The target is an SH3b domain-containing protein from Prevotella.

Target sequence: MAAMACWSAQAQAVKPVKMVIGPDGMACEYIGETADKYHAMCQDDGWVDKKESRIEYWSPEKGKGWVCCRKADGKVNIYKSADAKSAVVGQLTSTKGYIPESAACLGLEKGWYKVNKDGVVGYVKARTAWWRAKSLD

Starting minibinder sequence: QLPGERTYTDPITMPYDDERYEVDAEVVVDGNNEVVDVKVTITGGKPSSEEEKKDVYELAERLAISLVQHNVAEESQ

All structures and effects described here are computer predictions, not measurements.

Q: The starting binder has no reliable placement on the target, so its residues have no known partners. What does Tyr16→Asp + Leu63→Arg do, in the binder's first strand and first helix respectively?

A: The mutant is predicted to bind worse. It also lacks a reliable placement, so contacts offer no explanation. The start remains the working design.

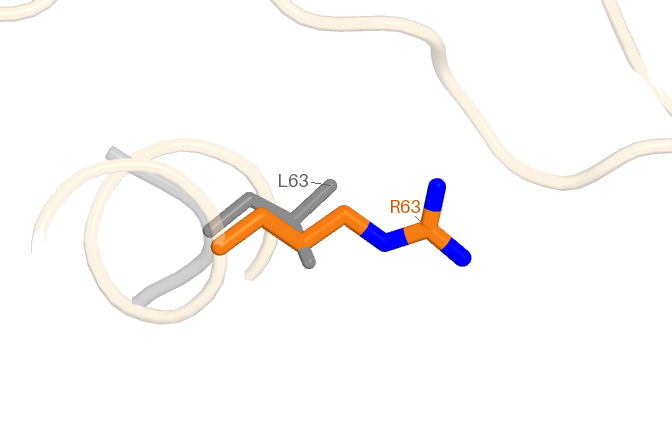
Leu63→Arg, with no target residue close enough to draw; close-ups show old side chains in gray, new ones in orange and target residues in blue. Throughout, dashed lines are the polar contacts of just the one model drawn; the discussion ignores those that don't recur across predictions.

Q: What about Glu52→Tyr + Arg62→Trp, which swaps two charged helix residues for aromatic ones?

A: Predicted binding is essentially unchanged. The larger rings do not settle the binder onto a definite site, and neither edit is kept.

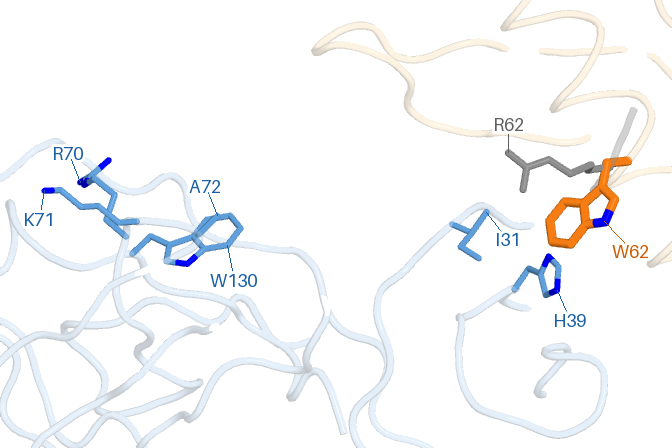
Arg62→Trp with target Ile31, His39, Arg70, Lys71, Ala72 and Trp130.

Q: How does Asp18→Gln + His70→Phe fare, removing a charge from a loop and making a helix position more hydrophobic?

A: It is predicted to destabilize the complex. The placement stays uncertain, leaving the cause unknown, and the pair is dropped.

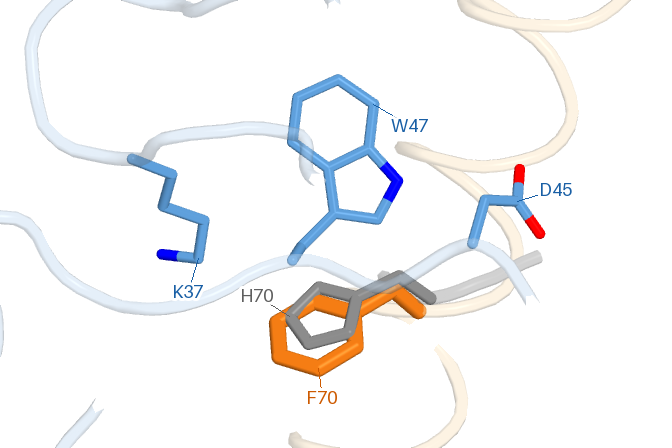
His70→Phe with target Lys37, Asp45 and Trp47.

Q: Tyr16→Phe + Ser66→Ala + His70→Glu removes a hydroxyl from both strand and helix and adds an acid. What follows?

A: Worse binding is predicted. With no dependable model of the interface, no single edit can be blamed, and the start stays in place.

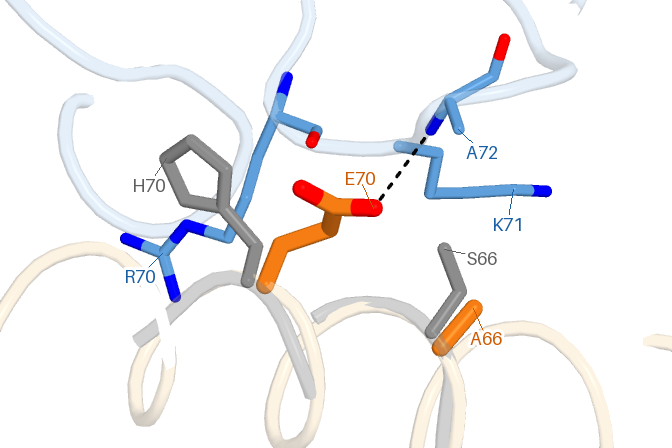
His70→Glu and Ser66→Ala with target Arg70, Lys71 and Ala72.

Q: What happens with Met14→Trp + Leu67→Phe, which enlarges a hydrophobic side chain in the strand and another in the helix?

A: This mutant is predicted to bind worse and is set aside. The added bulk produces no well-defined interface to interpret.

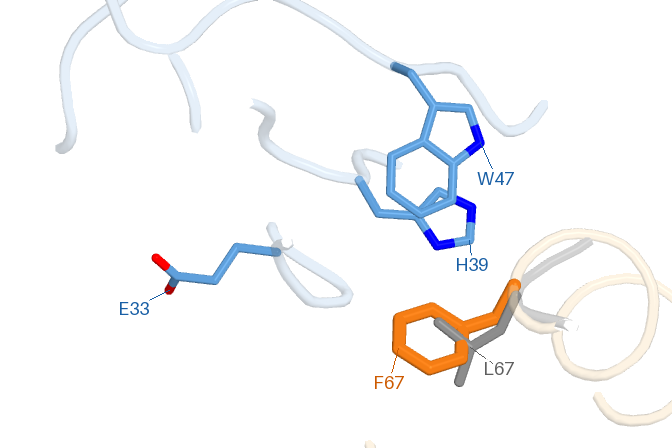
Leu67→Phe with target Glu33, His39 and Trp47.

Q: Pro15 lies in the strand and Ser66 in the helix, both without established partners. What does Pro15→Phe + Ser66→Thr do?

A: It is predicted to bind far better, and the binder now takes a definite position. Phe15 rests against target Tyr30 and forms a backbone-to-backbone hydrogen bond with target Ile31, while Thr66 hydrogen-bonds to target Trp47. Proline has no backbone NH and fits poorly in strands, so replacing it plausibly lets the strand pair with the target, although the two edits are not tested separately. This mutant becomes the working design.

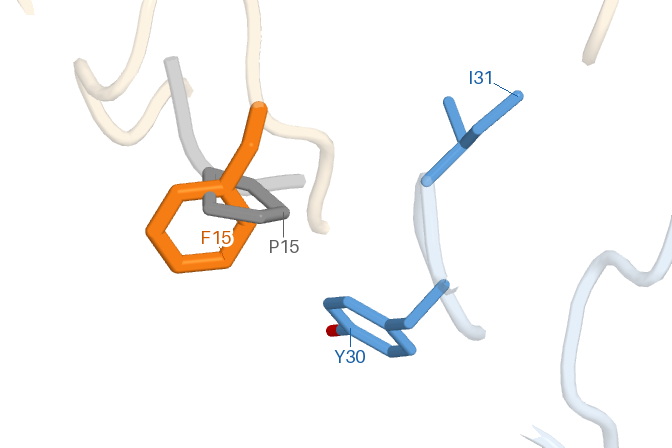
Pro15→Phe with target Tyr30 and Ile31.

Q: Phe15 engages target Tyr30 and Ile31, Thr66 bonds to target Trp47, and Asn71 in the helix grazes target Lys37. What is the effect of Phe15→Val + Thr66→Ser + Asn71→His?

A: Predicted binding hardly moves, so the working design stays. Val15 keeps both the packing and the backbone bond. Ser66 still bonds to target Trp47 and also reaches the backbone of target Asp45, while His71 only grazes target Lys37. Position 15 apparently needs no ring, and either small hydroxyl side chain seems to serve at 66. This suggests that losing the proline mattered most in the previous mutant.

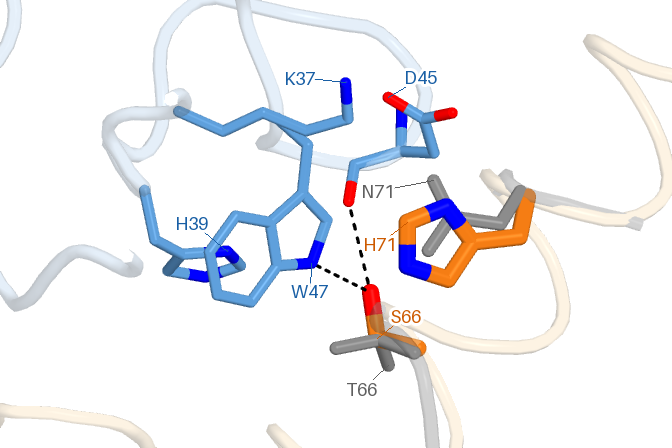
Thr66→Ser and Asn71→His with target Lys37, His39, Asp45 and Trp47.

Q: Met14 brushes target Ile31 and Gly32, Leu63 sits against target His39 and Trp47, and Asn71 grazes target Lys37. How does Met14→Ile + Leu63→Tyr + Asn71→Glu fare?

A: The complex is predicted to be greatly destabilized, and the binder loses its defined position. Of the three old residues, Leu63 is the most engaged, so a tyrosine too large for that site is a reasonable but unproven suspect. The edits are discarded.

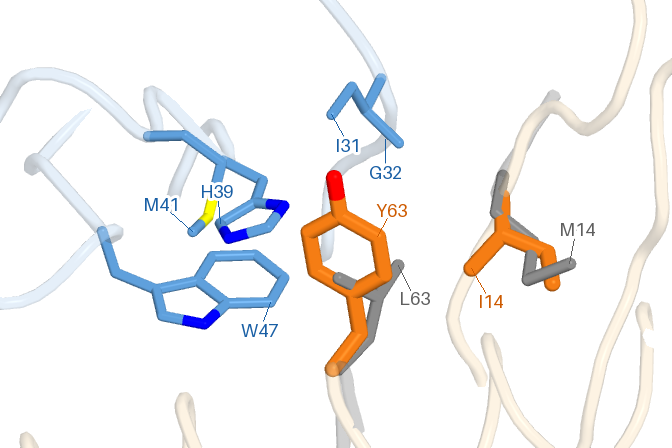
Leu63→Tyr and Met14→Ile with target Ile31, Gly32, His39, Met41 and Trp47.

Q: Phe15 lies against target Tyr30, and Leu67 against target Thr34 and Trp47. What comes of Phe15→Tyr + Leu67→Glu?

A: Far worse binding is predicted, with no reliable placement, and the pair is rejected. Tyrosine adds only a hydroxyl, whereas glutamate puts a charge where leucine covered a tryptophan ring. The latter seems the likelier cause, since partly burying an unpaired acid is costly.

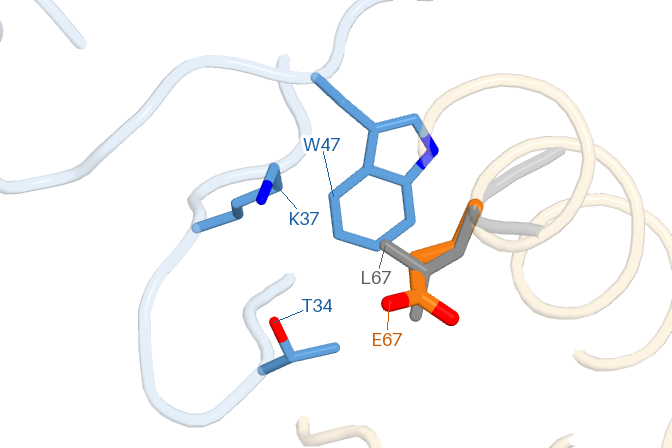
Leu67→Glu with target Thr34, Lys37 and Trp47.

Q: Thr9 in the strand, and Glu58 and Gln69 in the helix, make no consistent contact with the target. What does Thr9→Lys + Glu58→Asp + Gln69→Lys do?

A: It is predicted to stabilize the complex and becomes the working design. Neither lysine gains a steady partner, but Asp58 forms a salt bridge with target Lys96, despite lying near the like charge of target Asp73. Elsewhere, binder Tyr16 meets target Arg70, binder Lys54 bonds to the backbone of target Asp73, and binder Asp55 meets target Lys71. Closer engagement of these basic loops may explain the gain, though no edit is isolated.

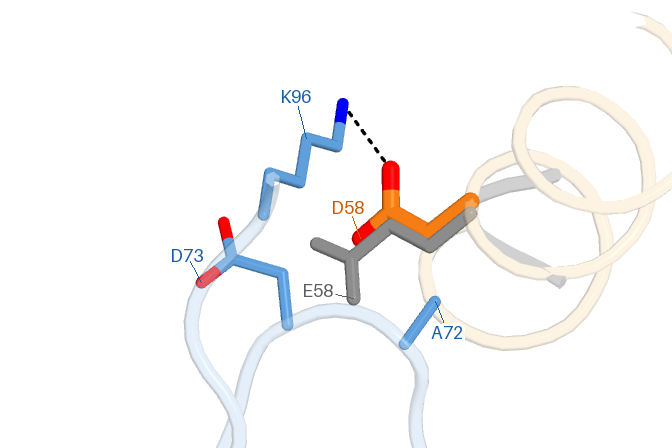
Glu58→Asp with target Ala72, Asp73 and Lys96.

Q: Leu67 and His70 both lean on target Trp47, and also touch target Thr34 and Lys37 respectively. What happens with Leu67→Pro + His70→Glu?

A: The mutant is predicted to bind much worse and no longer docks in a defined way. Proline probably disrupts the helix, and glutamate removes a ring that lay against target Trp47. Either could be responsible, and neither is kept.

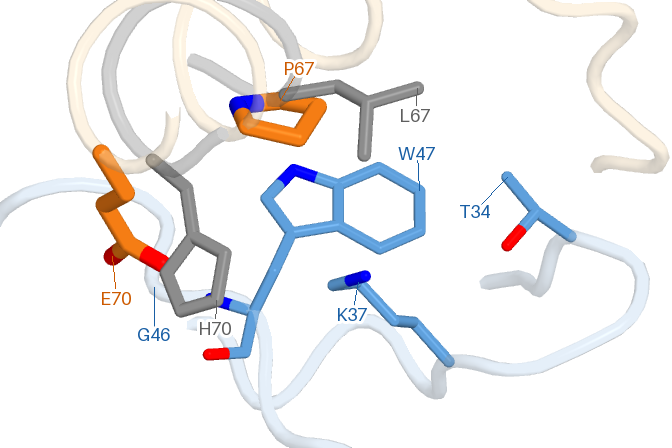
Leu67→Pro and His70→Glu with target Thr34, Lys37, Gly46 and Trp47.

Q: Lys54 bonds to the backbone of target Asp73, and Arg62 lies along target Met41 and Ala72. What does the helix pair Lys54→Gln + Arg62→Lys do?

A: Predicted binding gets worse, so the pair is dropped. Gln54 has no steady partner, and Lys62 retains only target Ala72. Binder Asp58 is no longer near the like charge of target Asp73, but any relief seems outweighed by the lost hydrogen bond and packing.

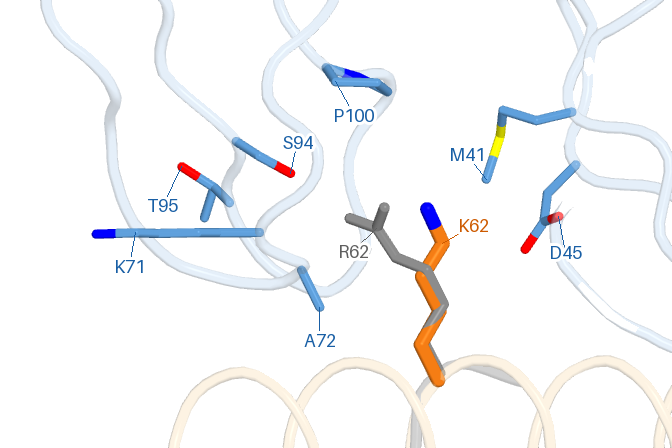
Arg62→Lys with target Met41, Asp45, Lys71, Ala72, Ser94, Thr95 and Pro100.

Q: Asp55 forms a salt bridge with target Lys71, while Thr66 touches target Asp45 and bonds to target Trp47. How does Asp55→Glu + Thr66→Leu turn out?

A: It is predicted to destabilize the complex severely and is not kept. Glu55 has the same charge but no steady contact. Leu66 still touches target Asp45 but has no hydroxyl to bond with target Trp47. Binder Tyr16 and Lys54 lose their contacts too. The result fits a need for a small hydroxyl side chain at 66, though the lost salt bridge may contribute.

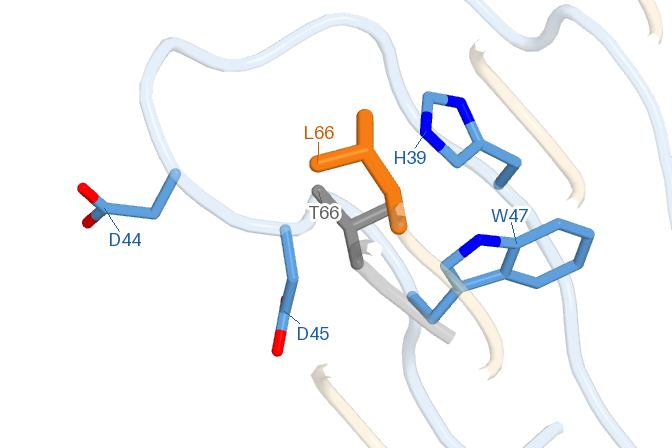
Thr66→Leu with target His39, Asp44, Asp45 and Trp47.

Q: In the helix, Leu59 contacts target Ile31 and Trp130, and Leu63 contacts target Ile31, His39 and Trp47. What follows from Leu59→Ile + Leu63→Asn?

A: The mutant is predicted to bind about as well, and the working design stands. The binder shifts, Ile59 has no consistent contact, and Asn63 only brushes target His39 and Trp47. Contacts from binder Tyr16, Asp17 and Lys54 also vanish. These losses do not explain the neutral result, but neither leucine appears indispensable.

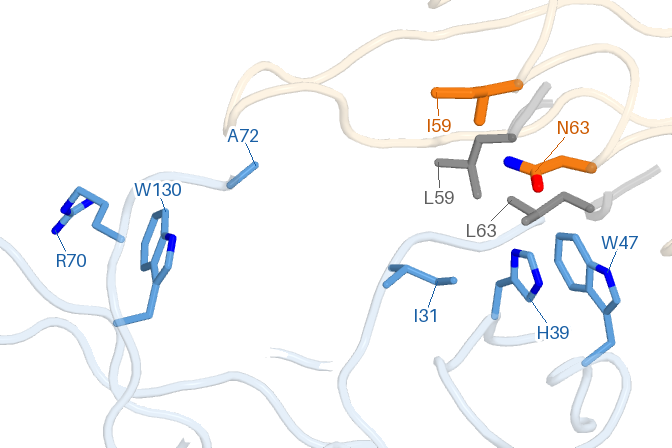
Leu63→Asn and Leu59→Ile with target Ile31, His39, Trp47, Arg70, Ala72 and Trp130.

Q: Tyr16 rests on target Arg70, and Leu59 on target Ile31 and Trp130. What does Tyr16→Asp + Leu59→Thr do?

A: Better binding is predicted, making this the working design. The binder shifts so that Asp16 lies against target Arg127, while Thr59 touches and hydrogen-bonds to target Arg70. Binder Glu51 gains a salt bridge with target Lys125, and binder Asp55 moves from target Lys71 to Arg127. There are costs: binder Asp17 loses its bridge to target Arg127, and binder Lys54 gives up its hydrogen bond and sits near the like charge of target Lys71.

Acidic and polar groups probably suit this basic patch. Asp16 also appeared in the first mutant, which was predicted to bind worse, so its value may depend on the accompanying edit or on an already docked binder.

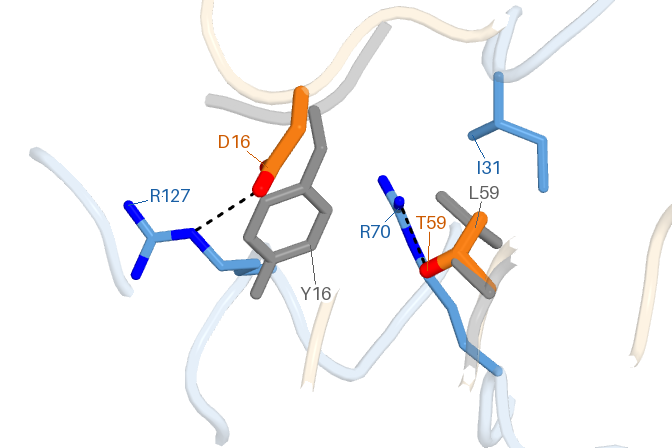
Leu59→Thr and Tyr16→Asp with target Ile31, Arg70 and Arg127.

Q: Leu63 contacts target Ile31, His39 and Trp47, and Lys69 just reaches target Gly97. What is the effect of Leu63→Val + Lys69→Tyr?

A: The mutant is predicted to bind far worse and is discarded. Val63 no longer reaches target Ile31, and Tyr69 has no steady partner. The binder shifts, separating its Asp16, Asp18 and Glu51 from target Arg127, Lys15 and Lys125 respectively. Asparagine was tolerated at 63 in an earlier design, so lost packing alone is an unlikely explanation. Valine's branched shape, awkward in a helix, or the edit at 69 may matter.

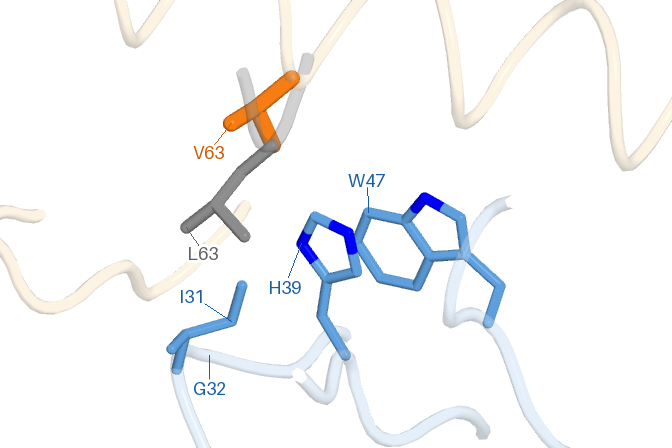
Leu63→Val with target Ile31, Gly32, His39 and Trp47.

Q: Pro11 in the strand grazes target Thr34, Arg62 lies on target Arg70 and Ala72, and Leu63 contacts target Ile31, His39 and Trp47. How does Pro11→Lys + Arg62→Leu + Leu63→Gln fare?

A: No real change in binding is predicted, so the edits are not adopted. Lys11 brushes target Glu33 and Thr34, and Leu62 keeps arginine's partners. Gln63 keeps leucine's partners and adds a hydrogen bond to the backbone of target Ile31. Binder Asp58 gains a salt bridge to target Lys71, and binder Thr66 a bond to target His39. However, the hydrogen bonds from binder Phe15 and Thr59 disappear, and binder Leu67 leaves target Thr34. Gains and losses seem to cancel.

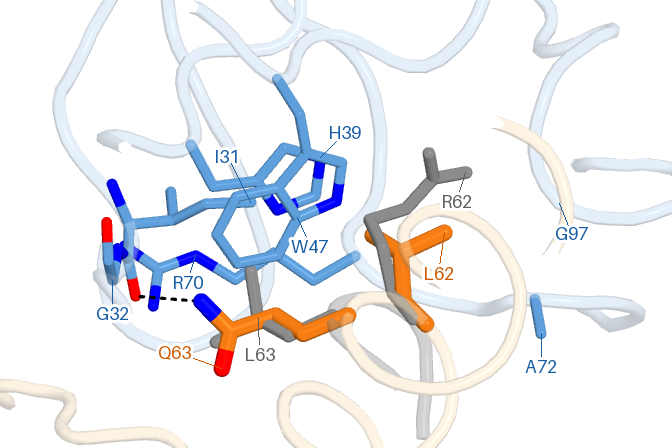
Arg62→Leu and Leu63→Gln with target Ile31, Gly32, His39, Trp47, Arg70, Ala72 and Gly97.

The best design overall carries Thr9→Lys + Pro15→Phe + Tyr16→Asp + Glu58→Asp + Leu59→Thr + Ser66→Thr + Gln69→Lys. It is predicted to bind far better than the start, with a confidently modelled interface.

Final sequence: QLPGERTYKDPITMFDDDERYEVDAEVVVDGNNEVVDVKVTITGGKPSSEEEKKDVYDTAERLAITLVKHNVAEESQ

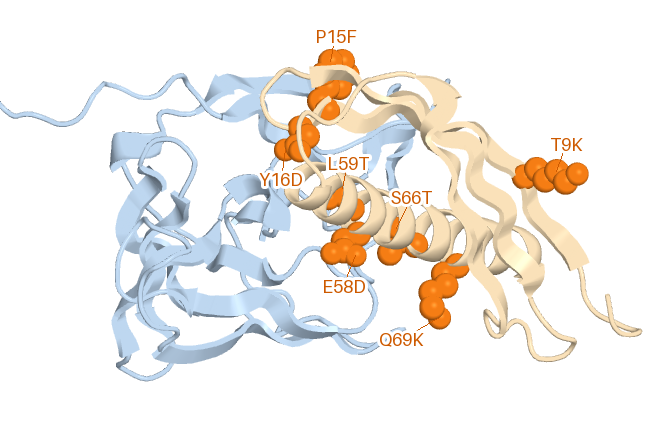
The whole final complex, with the target in pale blue, the binder in pale orange and side chains that differ from the start as orange spheres.

The predictions favor a binder strand that pairs with the target's backbone, through binder Thr13 to target Glu33 and binder Phe15 to target Ile31. Position 15 suits a nonpolar side chain, phenylalanine or valine, against target Tyr30.

They also favor a helix that surrounds target Trp47, with leucine or glutamine at 63, a small hydroxyl side chain at 66, leucine at 67 and histidine at 70. Farther along, binder Thr59 bonds to target Arg70, and arginine or leucine at 62 covers target Arg70 and Ala72. Acids suit the target's basic residues: binder Asp16, Glu52 and Asp55 gather at target Arg127, Glu51 and Asp55 pair with target Lys125, Asp18 pairs with target Lys15, and Asp58 rests on target Lys71.

Because edits came in groups, the warnings are tentative. The predictions argue against proline at 15, tyrosine or valine at 63, leucine at 66, proline or glutamate at 67, and glutamate at 70, where they would disturb the strand pairing or the fit around target Trp47.